Q: The target is large ribosomal subunit protein uL24, with this sequence: MKIKTGDNVKVLTGKDHGKTGKVTQTLFHEQKQRWFVVVEGLNAMKRHMKPRQRGEKGQVLELSRPVDASNVMVIDPSSKKPTRVGYKKEGSTKKRIAKVSGEYLD

The starting minibinder is: SYEELRRRLERLRERILADLKTGNIEAAPYFMAIRKLQKRFDEAAREDGGERSAEAFRRIERMLDAIEEAFAEFKARQ

Co-folded model of the target and the binder:
Amino acid sequence: MKIKTGDNVKVLTGKDHGKTGKVTQTLFHEQKQRWFVVVEGLNAMKRHMKPRQRGEKGQVLELSRPVDASNVMVIDPSSKKPTRVGYKKEGSTKKRIAKVSGEYLD
Amino acid sequence: SYEELRRRLERLRERILADLKTGNIEAAPYFMAIRKLQKRFDEAAREDGGERSAEAFRRIERMLDAIEEAFAEFKARQ
């Protein structure tokens, strides 16, 4: 898969369309045979917990559900633009590049 | 004690991770939440003691209760 943990991505479809966030996890769904990503703060369920003691701040449990990787696009950190991911061979390995700028994503 | 809290946190983390490893990707939010909580615990454990540390561990325990309850509800609906 082209997307890695740590990438900043833009959501292309759905209720979070146009929003951005950091990929915290990548997951392969065996039954669907598709890749999913967890994007921090997006596709989230939130639980608010009341403070137990006076002066204590209430806490929030945030549960960001996986989204289909085909519904997000990597943001090139150099140009700050959404970009398709390409590859450039370096020795025995391939490095990811942002097609919009030609700069490395790794 | 903070050692009991640590063991409880680690056991829940391993339960969620095991579920995630079976391919149940809907467990991922609970795993991310427990990982964040583990980081908070490790940070609090490095601080010298006192009331501030005790307050931090009480808040961590409350969040751990919430994650455990949410995960249990999630499992019950599957």

A: All structures and binding effects discussed here are computed predictions, not experimental measurements.

Q: The first mutant is p.Met63Val/p.Glu73His, in the binder's third helix. Met63 rests against target Met49, Gln59 and Leu61, and Glu73 forms a salt bridge with target Arg47. What happens?

A: It ranks far lower than the starting design, which remains the parent sequence. No reliable binding arrangement emerges, so the new contacts are unknown. Shortening a nonpolar side chain and removing a negative charge could each be costly.

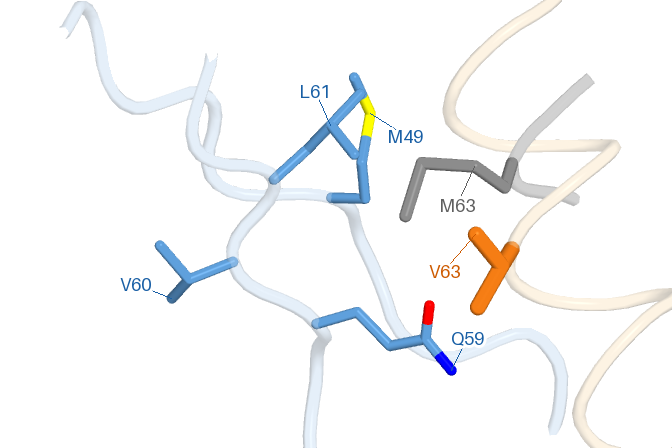
The p.Met63Val site with target Met49, Gln59 and Leu61; the old side chain is gray, the new one orange and target residues blue. Dashes in these pictures mark polar contacts in a single prediction; the text counts only contacts that most of the models share.

Q: What about p.Ala33Leu/p.Arg62Met? Ala33, in the second helix, grazes target Leu61 and Leu63, while Arg62, in the third, lies against target Arg52.

A: This mutant ranks higher and becomes the parent sequence. Leu33 nestles against both leucines, and Met62 only brushes target Glu56 and Gln59. The backbone of binder Ala28 also gains a hydrogen bond to target Gln25. Relief of repulsion between the arginines may help, as may the added packing.

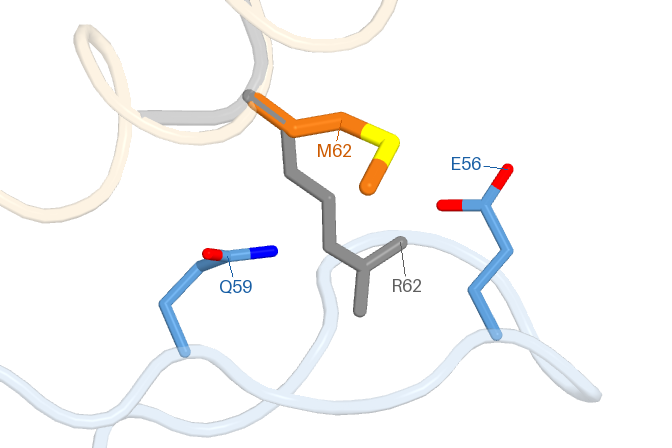
The p.Arg62Met site near target Glu56 and Gln59, with the old binder superimposed on the new pose.

Q: Next is p.Pro29Ala/p.Met32Asp, in the second helix. Pro29 contacts target Leu63, Ser64 and Arg65, and Met32 meets target Thr24 and Ser64.

A: The pair ranks higher, and both mutations carry forward. Ala29 keeps only the Leu63 contact, while Asp32 hydrogen-bonds to target Thr24 and Gln25. A short carboxylate plausibly suits this polar patch better than methionine, though replacing the proline may also contribute.

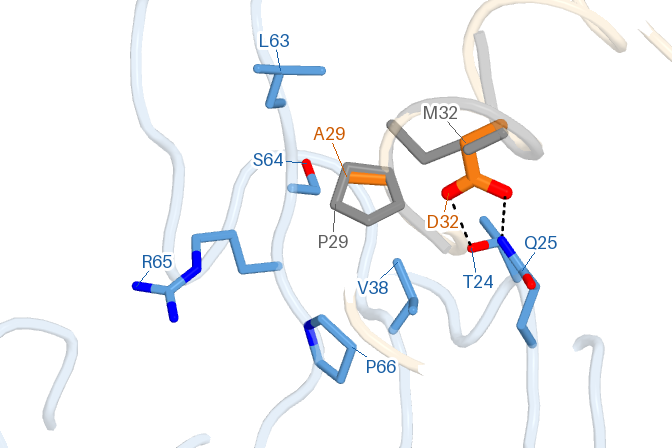
The p.Pro29Ala/p.Met32Asp sites with target Thr24, Gln25, Leu63, Ser64 and Arg65.

Q: How does p.Leu20Gly/p.Ala66Gly fare? Leu20, in the first helix, lightly touches target Gln25 and Leu27. Ala66, in the third, sits against target Met49, Gln59 and Leu61.

A: It ranks far lower than the parent sequence. Gly20 has no stable target contact, and Gly66 scarcely reaches the alanine's partners. Glycine removes packing surface and probably destabilizes both helices.

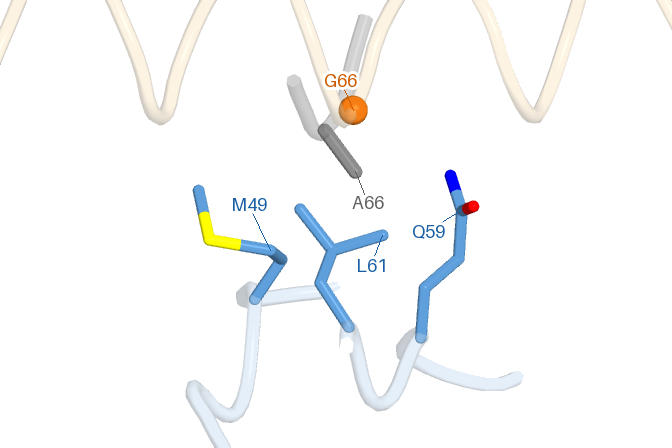
The p.Ala66Gly site with target Met49, Gln59 and Leu61.

Q: And p.Ala28Ile/p.Phe31Trp, in the second helix? Ala28 has its backbone hydrogen bond to target Gln25, which Phe31 just grazes.

A: That mutant ranks much lower. Ile28 presses against target Gln25, Leu27, Val38 and Pro66, and Trp31 hydrogen-bonds to Gln25. However, binder Asp32 and Arg35 lose their hydrogen bonds to target Thr24, and binder Lys36 loses its salt bridge to target Glu40. The extra bulk seems to pry neighboring polar pairs apart.

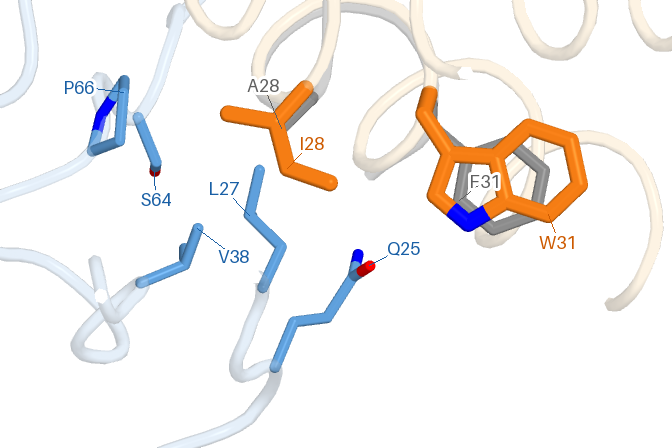
The p.Ala28Ile/p.Phe31Trp sites with target Gln25, Leu27, Val38 and Pro66.

Q: What does p.Leu33Pro do alone? This second-helix leucine lies against target Leu61 and Leu63.

A: It ranks higher, so Pro33 joins the parent sequence. Proline keeps only the Leu63 contact, but binder Glu26, Ala29 and Phe31 now pack against target Pro66, Arg65 and Gln25, respectively, while some contacts elsewhere disappear. Proline usually strains a helix, but here it may subtly reshape the preceding stretch to fit the target.

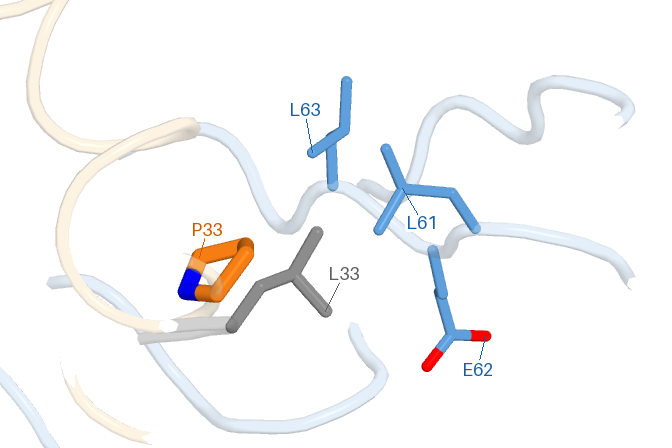
The p.Leu33Pro site with target Leu61, Glu62 and Leu63.

Q: In the same helix, p.Tyr30Val/p.Asp32Ala replaces the tyrosine resting on target Leu63 and the aspartate bonded to target Thr24 and Gln25. Where does it rank?

A: Far lower. Val30 hardly reaches Leu63, and Ala32 makes no lasting target contact. The binder's Ala28 hydrogen bond and Lys36 salt bridge also go. The smaller side chains likely sacrifice both nonpolar cover and polar anchoring.

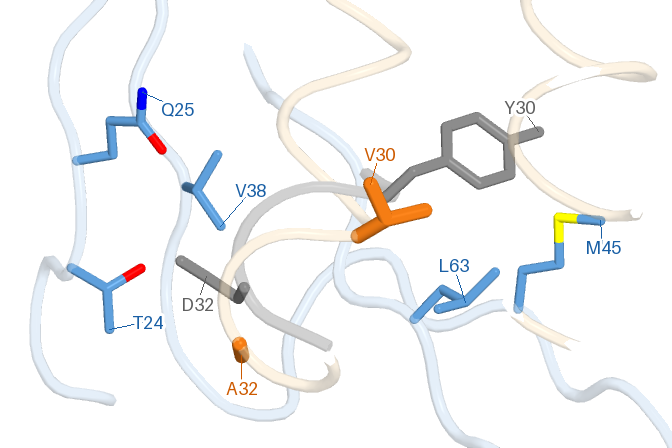
The p.Tyr30Val/p.Asp32Ala sites with target Thr24, Gln25, Met45 and Leu63.

Q: Then comes p.Ala28Phe. Ala28 now touches target Leu27 as well as bonding to Gln25.

A: The mutant ranks much lower. Phe28 lies against target Gln25, Leu27 and Val38, but the backbone hydrogen bond is gone. Binder Ile25 loses target Leu27 and Pro66, and binder Glu26 also loses Pro66. Together with the isoleucine mutant, this suggests little room at binder position 28.

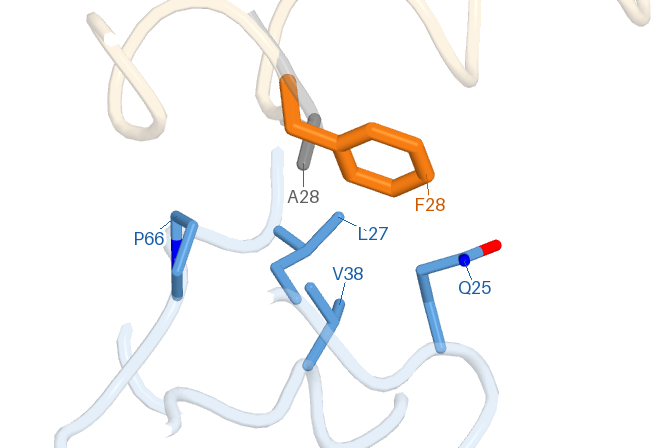
The p.Ala28Phe site with target Gln25, Leu27, Val38 and Pro66.

Q: What about p.Tyr30Leu, changing only the side chain that leans on target Leu63?

A: Leucine ranks lower. It still meets Leu63, but binder Ala29 no longer does, and binder Asp32 loses its hydrogen bond to target Gln25. The aromatic ring may seat the helix in a way that smaller aliphatic groups cannot.

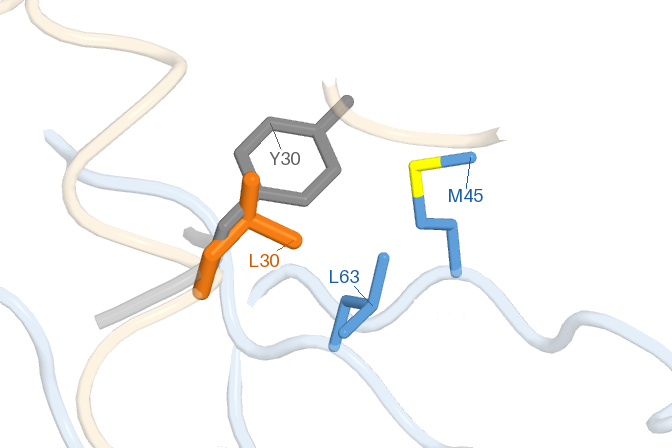
The p.Tyr30Leu site with target Met45 and Leu63.

Q: In the third helix, Asp65 forms a salt bridge with target Arg52, and Ala70 touches target Arg47. How does p.Asp65Trp/p.Ala70Phe compare?

A: It ranks far lower. Trp65 contacts target Met49 and Arg52, and Phe70 contacts target Arg47, Met49 and Leu61. Yet Arg52 loses its salt bridges to both Asp65 and Glu61 of the binder. Added aromatic surface apparently cannot replace charge pairing along this basic stretch.

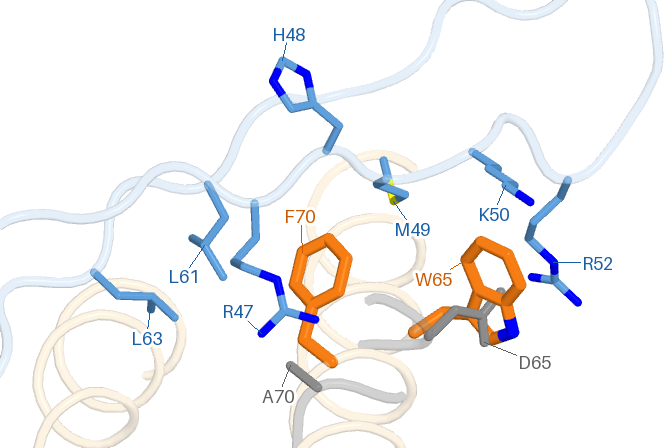
The p.Asp65Trp/p.Ala70Phe sites with target Arg47, Met49, Arg52 and Leu61.

Q: Next is p.Ile25Asn, early in the second helix, where isoleucine fits against target Leu27, His29, Phe36 and Pro66.

A: It ranks about level with the parent sequence, which is kept. Asn25 retains Leu27 and His29 but gives up Phe36 and Pro66, suggesting that those last contacts are dispensable.

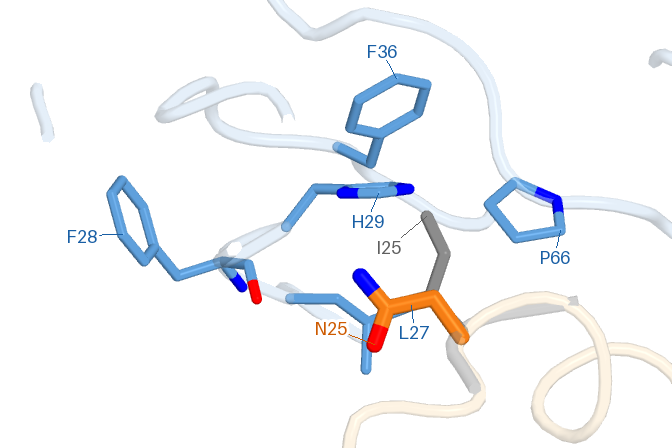
The p.Ile25Asn site with target Leu27, His29, Phe36 and Pro66.

Q: And p.Asp32Gln/p.Met62Glu? Asp32 bonds to target Thr24 and Gln25, and Met62 now rests on target Lys50 and Arg52.

A: This pair ranks lower, and the binder shifts on the target. Gln32 loses those hydrogen bonds and merely skims target Glu40, Gly41, Glu62 and Ser64. The binder's new Glu62 ends up near target Glu56. Lost anchoring and repulsion between negative charges are both plausible causes.

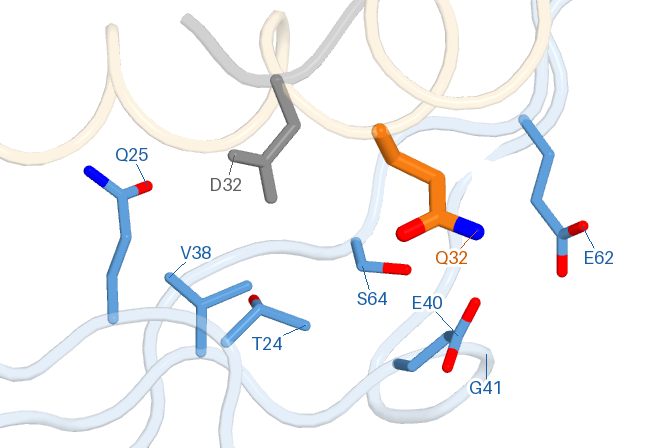
The p.Asp32Gln site with target Thr24, Gln25, Glu40 and Ser64.

Q: What follows from p.Ile25Trp/p.Glu26Phe? Ile25 contacts target Leu27, His29, Phe36 and Pro66, while Glu26 touches Pro66 and forms a salt bridge with target Arg65.

A: The mutant ranks much lower, with the binder repositioned. Trp25 adds target Phe28 to the isoleucine's partners, but Phe26 finds no consistent contact. Binder Ala28 and Asp32 both lose their hydrogen bonds to target Gln25. The missing salt bridge, the added bulk or both may unseat the helix.

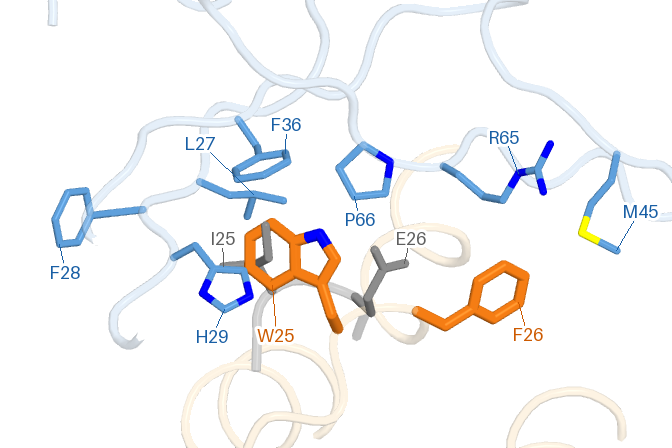
The p.Ile25Trp/p.Glu26Phe sites with target Leu27, Phe28, His29, Phe36, Arg65 and Pro66.

Q: How about p.Phe31Gly/p.Asp32Met? Both old residues lie against target Gln25, and Asp32 hydrogen-bonds to it and to Thr24.

A: It ranks lower. Gly31 loses steady contact, Met32 rests on Thr24 without hydrogen bonding, and the binder's Ala28 backbone bond disappears. This again fits a preference for aspartate, although glycine may also loosen the helix.

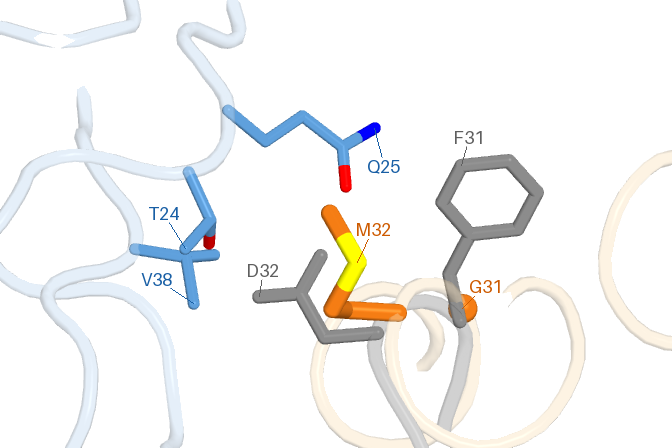
The p.Phe31Gly/p.Asp32Met sites with target Thr24, Gln25 and Val38.

Q: In p.Phe31His/p.Arg59Gln, the phenylalanine being replaced touches target Gln25, and the third-helix arginine hydrogen-bonds to target Gln59. What is the result?

A: The rank is essentially unchanged, and the parent sequence stays. His31 still touches Gln25, and the binder's new Gln59 bonds to the target's Gln59. Each replacement seems able to do its predecessor's job, although binder Glu69 loses its salt bridge to target Arg47.

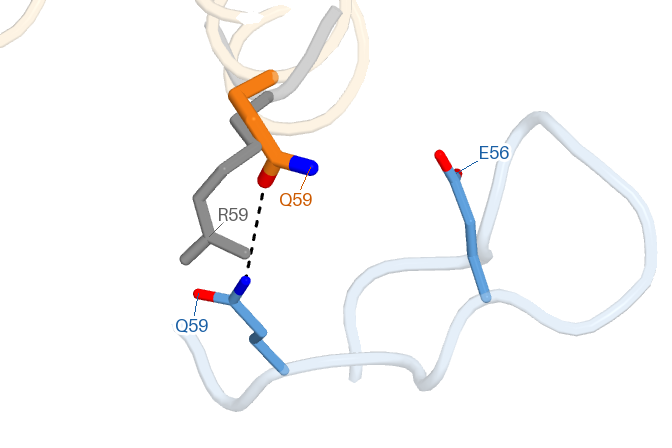
The p.Arg59Gln site with target Glu56 and Gln59.

Q: And p.Pro33Leu/p.Arg35Pro, in the second helix? Pro33 sits on target Leu63, and Arg35 brushes target Thr24.

A: This one ranks lower. Leu33 regains target Leu61, while Pro35 has no stable target contact. Binder Glu26, Ala29 and Lys36 lose interactions with target Pro66, Leu63 and Glu40, respectively. The result agrees with the earlier preference for Pro33 over leucine, and a proline two residues later may disturb the helix.

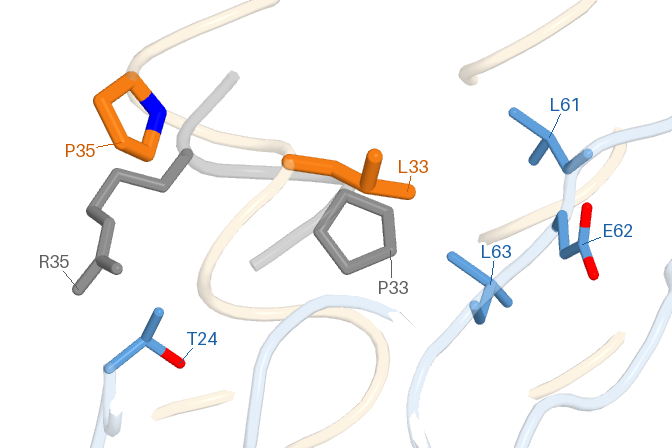
The p.Pro33Leu/p.Arg35Pro sites with target Thr24, Leu61 and Leu63.

Q: Which design is best overall?

A: The one carrying p.Pro29Ala/p.Met32Asp/p.Ala33Pro/p.Arg62Met ranks far higher than the start and has a confidently predicted interface. Its sequence is: SYEELRRRLERLRERILADLKTGNIEAAAYFDPIRKLQKRFDEAAREDGGERSAEAFRRIEMMLDAIEEAFAEFKARQ

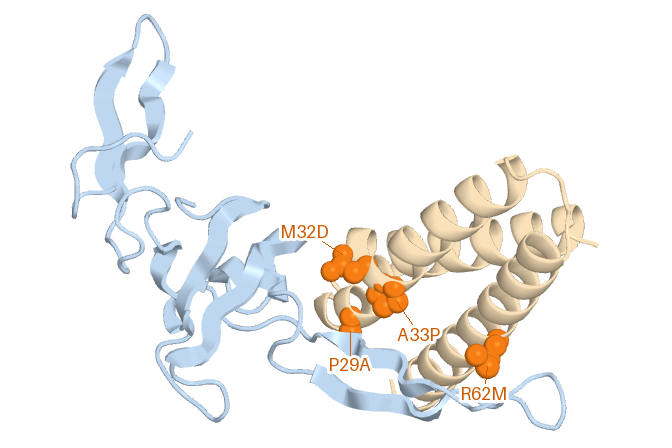
The whole final complex, with the target pale blue, the binder pale orange and side chains that differ from the start as orange spheres.

Q: What does this target want from a binder?

A: In the binder's second helix, the predictions favor a small Ala28 whose backbone can reach target Gln25, with aromatic Tyr30 and compact Pro33 against target Leu63. Single mutations support all three. They also favor Asp32 bonding to target Thr24 and Gln25, though that position never changes alone. Binder Glu26 and Lys36 flank this patch with salt bridges to target Arg65 and Glu40.

In the third helix, the favored design places nonpolar Met63, Ala66 and Ile67 over target Met49 and Leu61. Acidic residues at binder positions 61, 65, 69 and 73 face target Arg47, Lys50 and Arg52, and binder position 62 is uncharged.

Binder positions 25, 31 and 59 tolerate asparagine, histidine and glutamine, respectively. The predictions disfavor the mutants that put glycine into the helices, bring like charges together, or add bulky side chains at the expense of existing hydrogen bonds and salt bridges.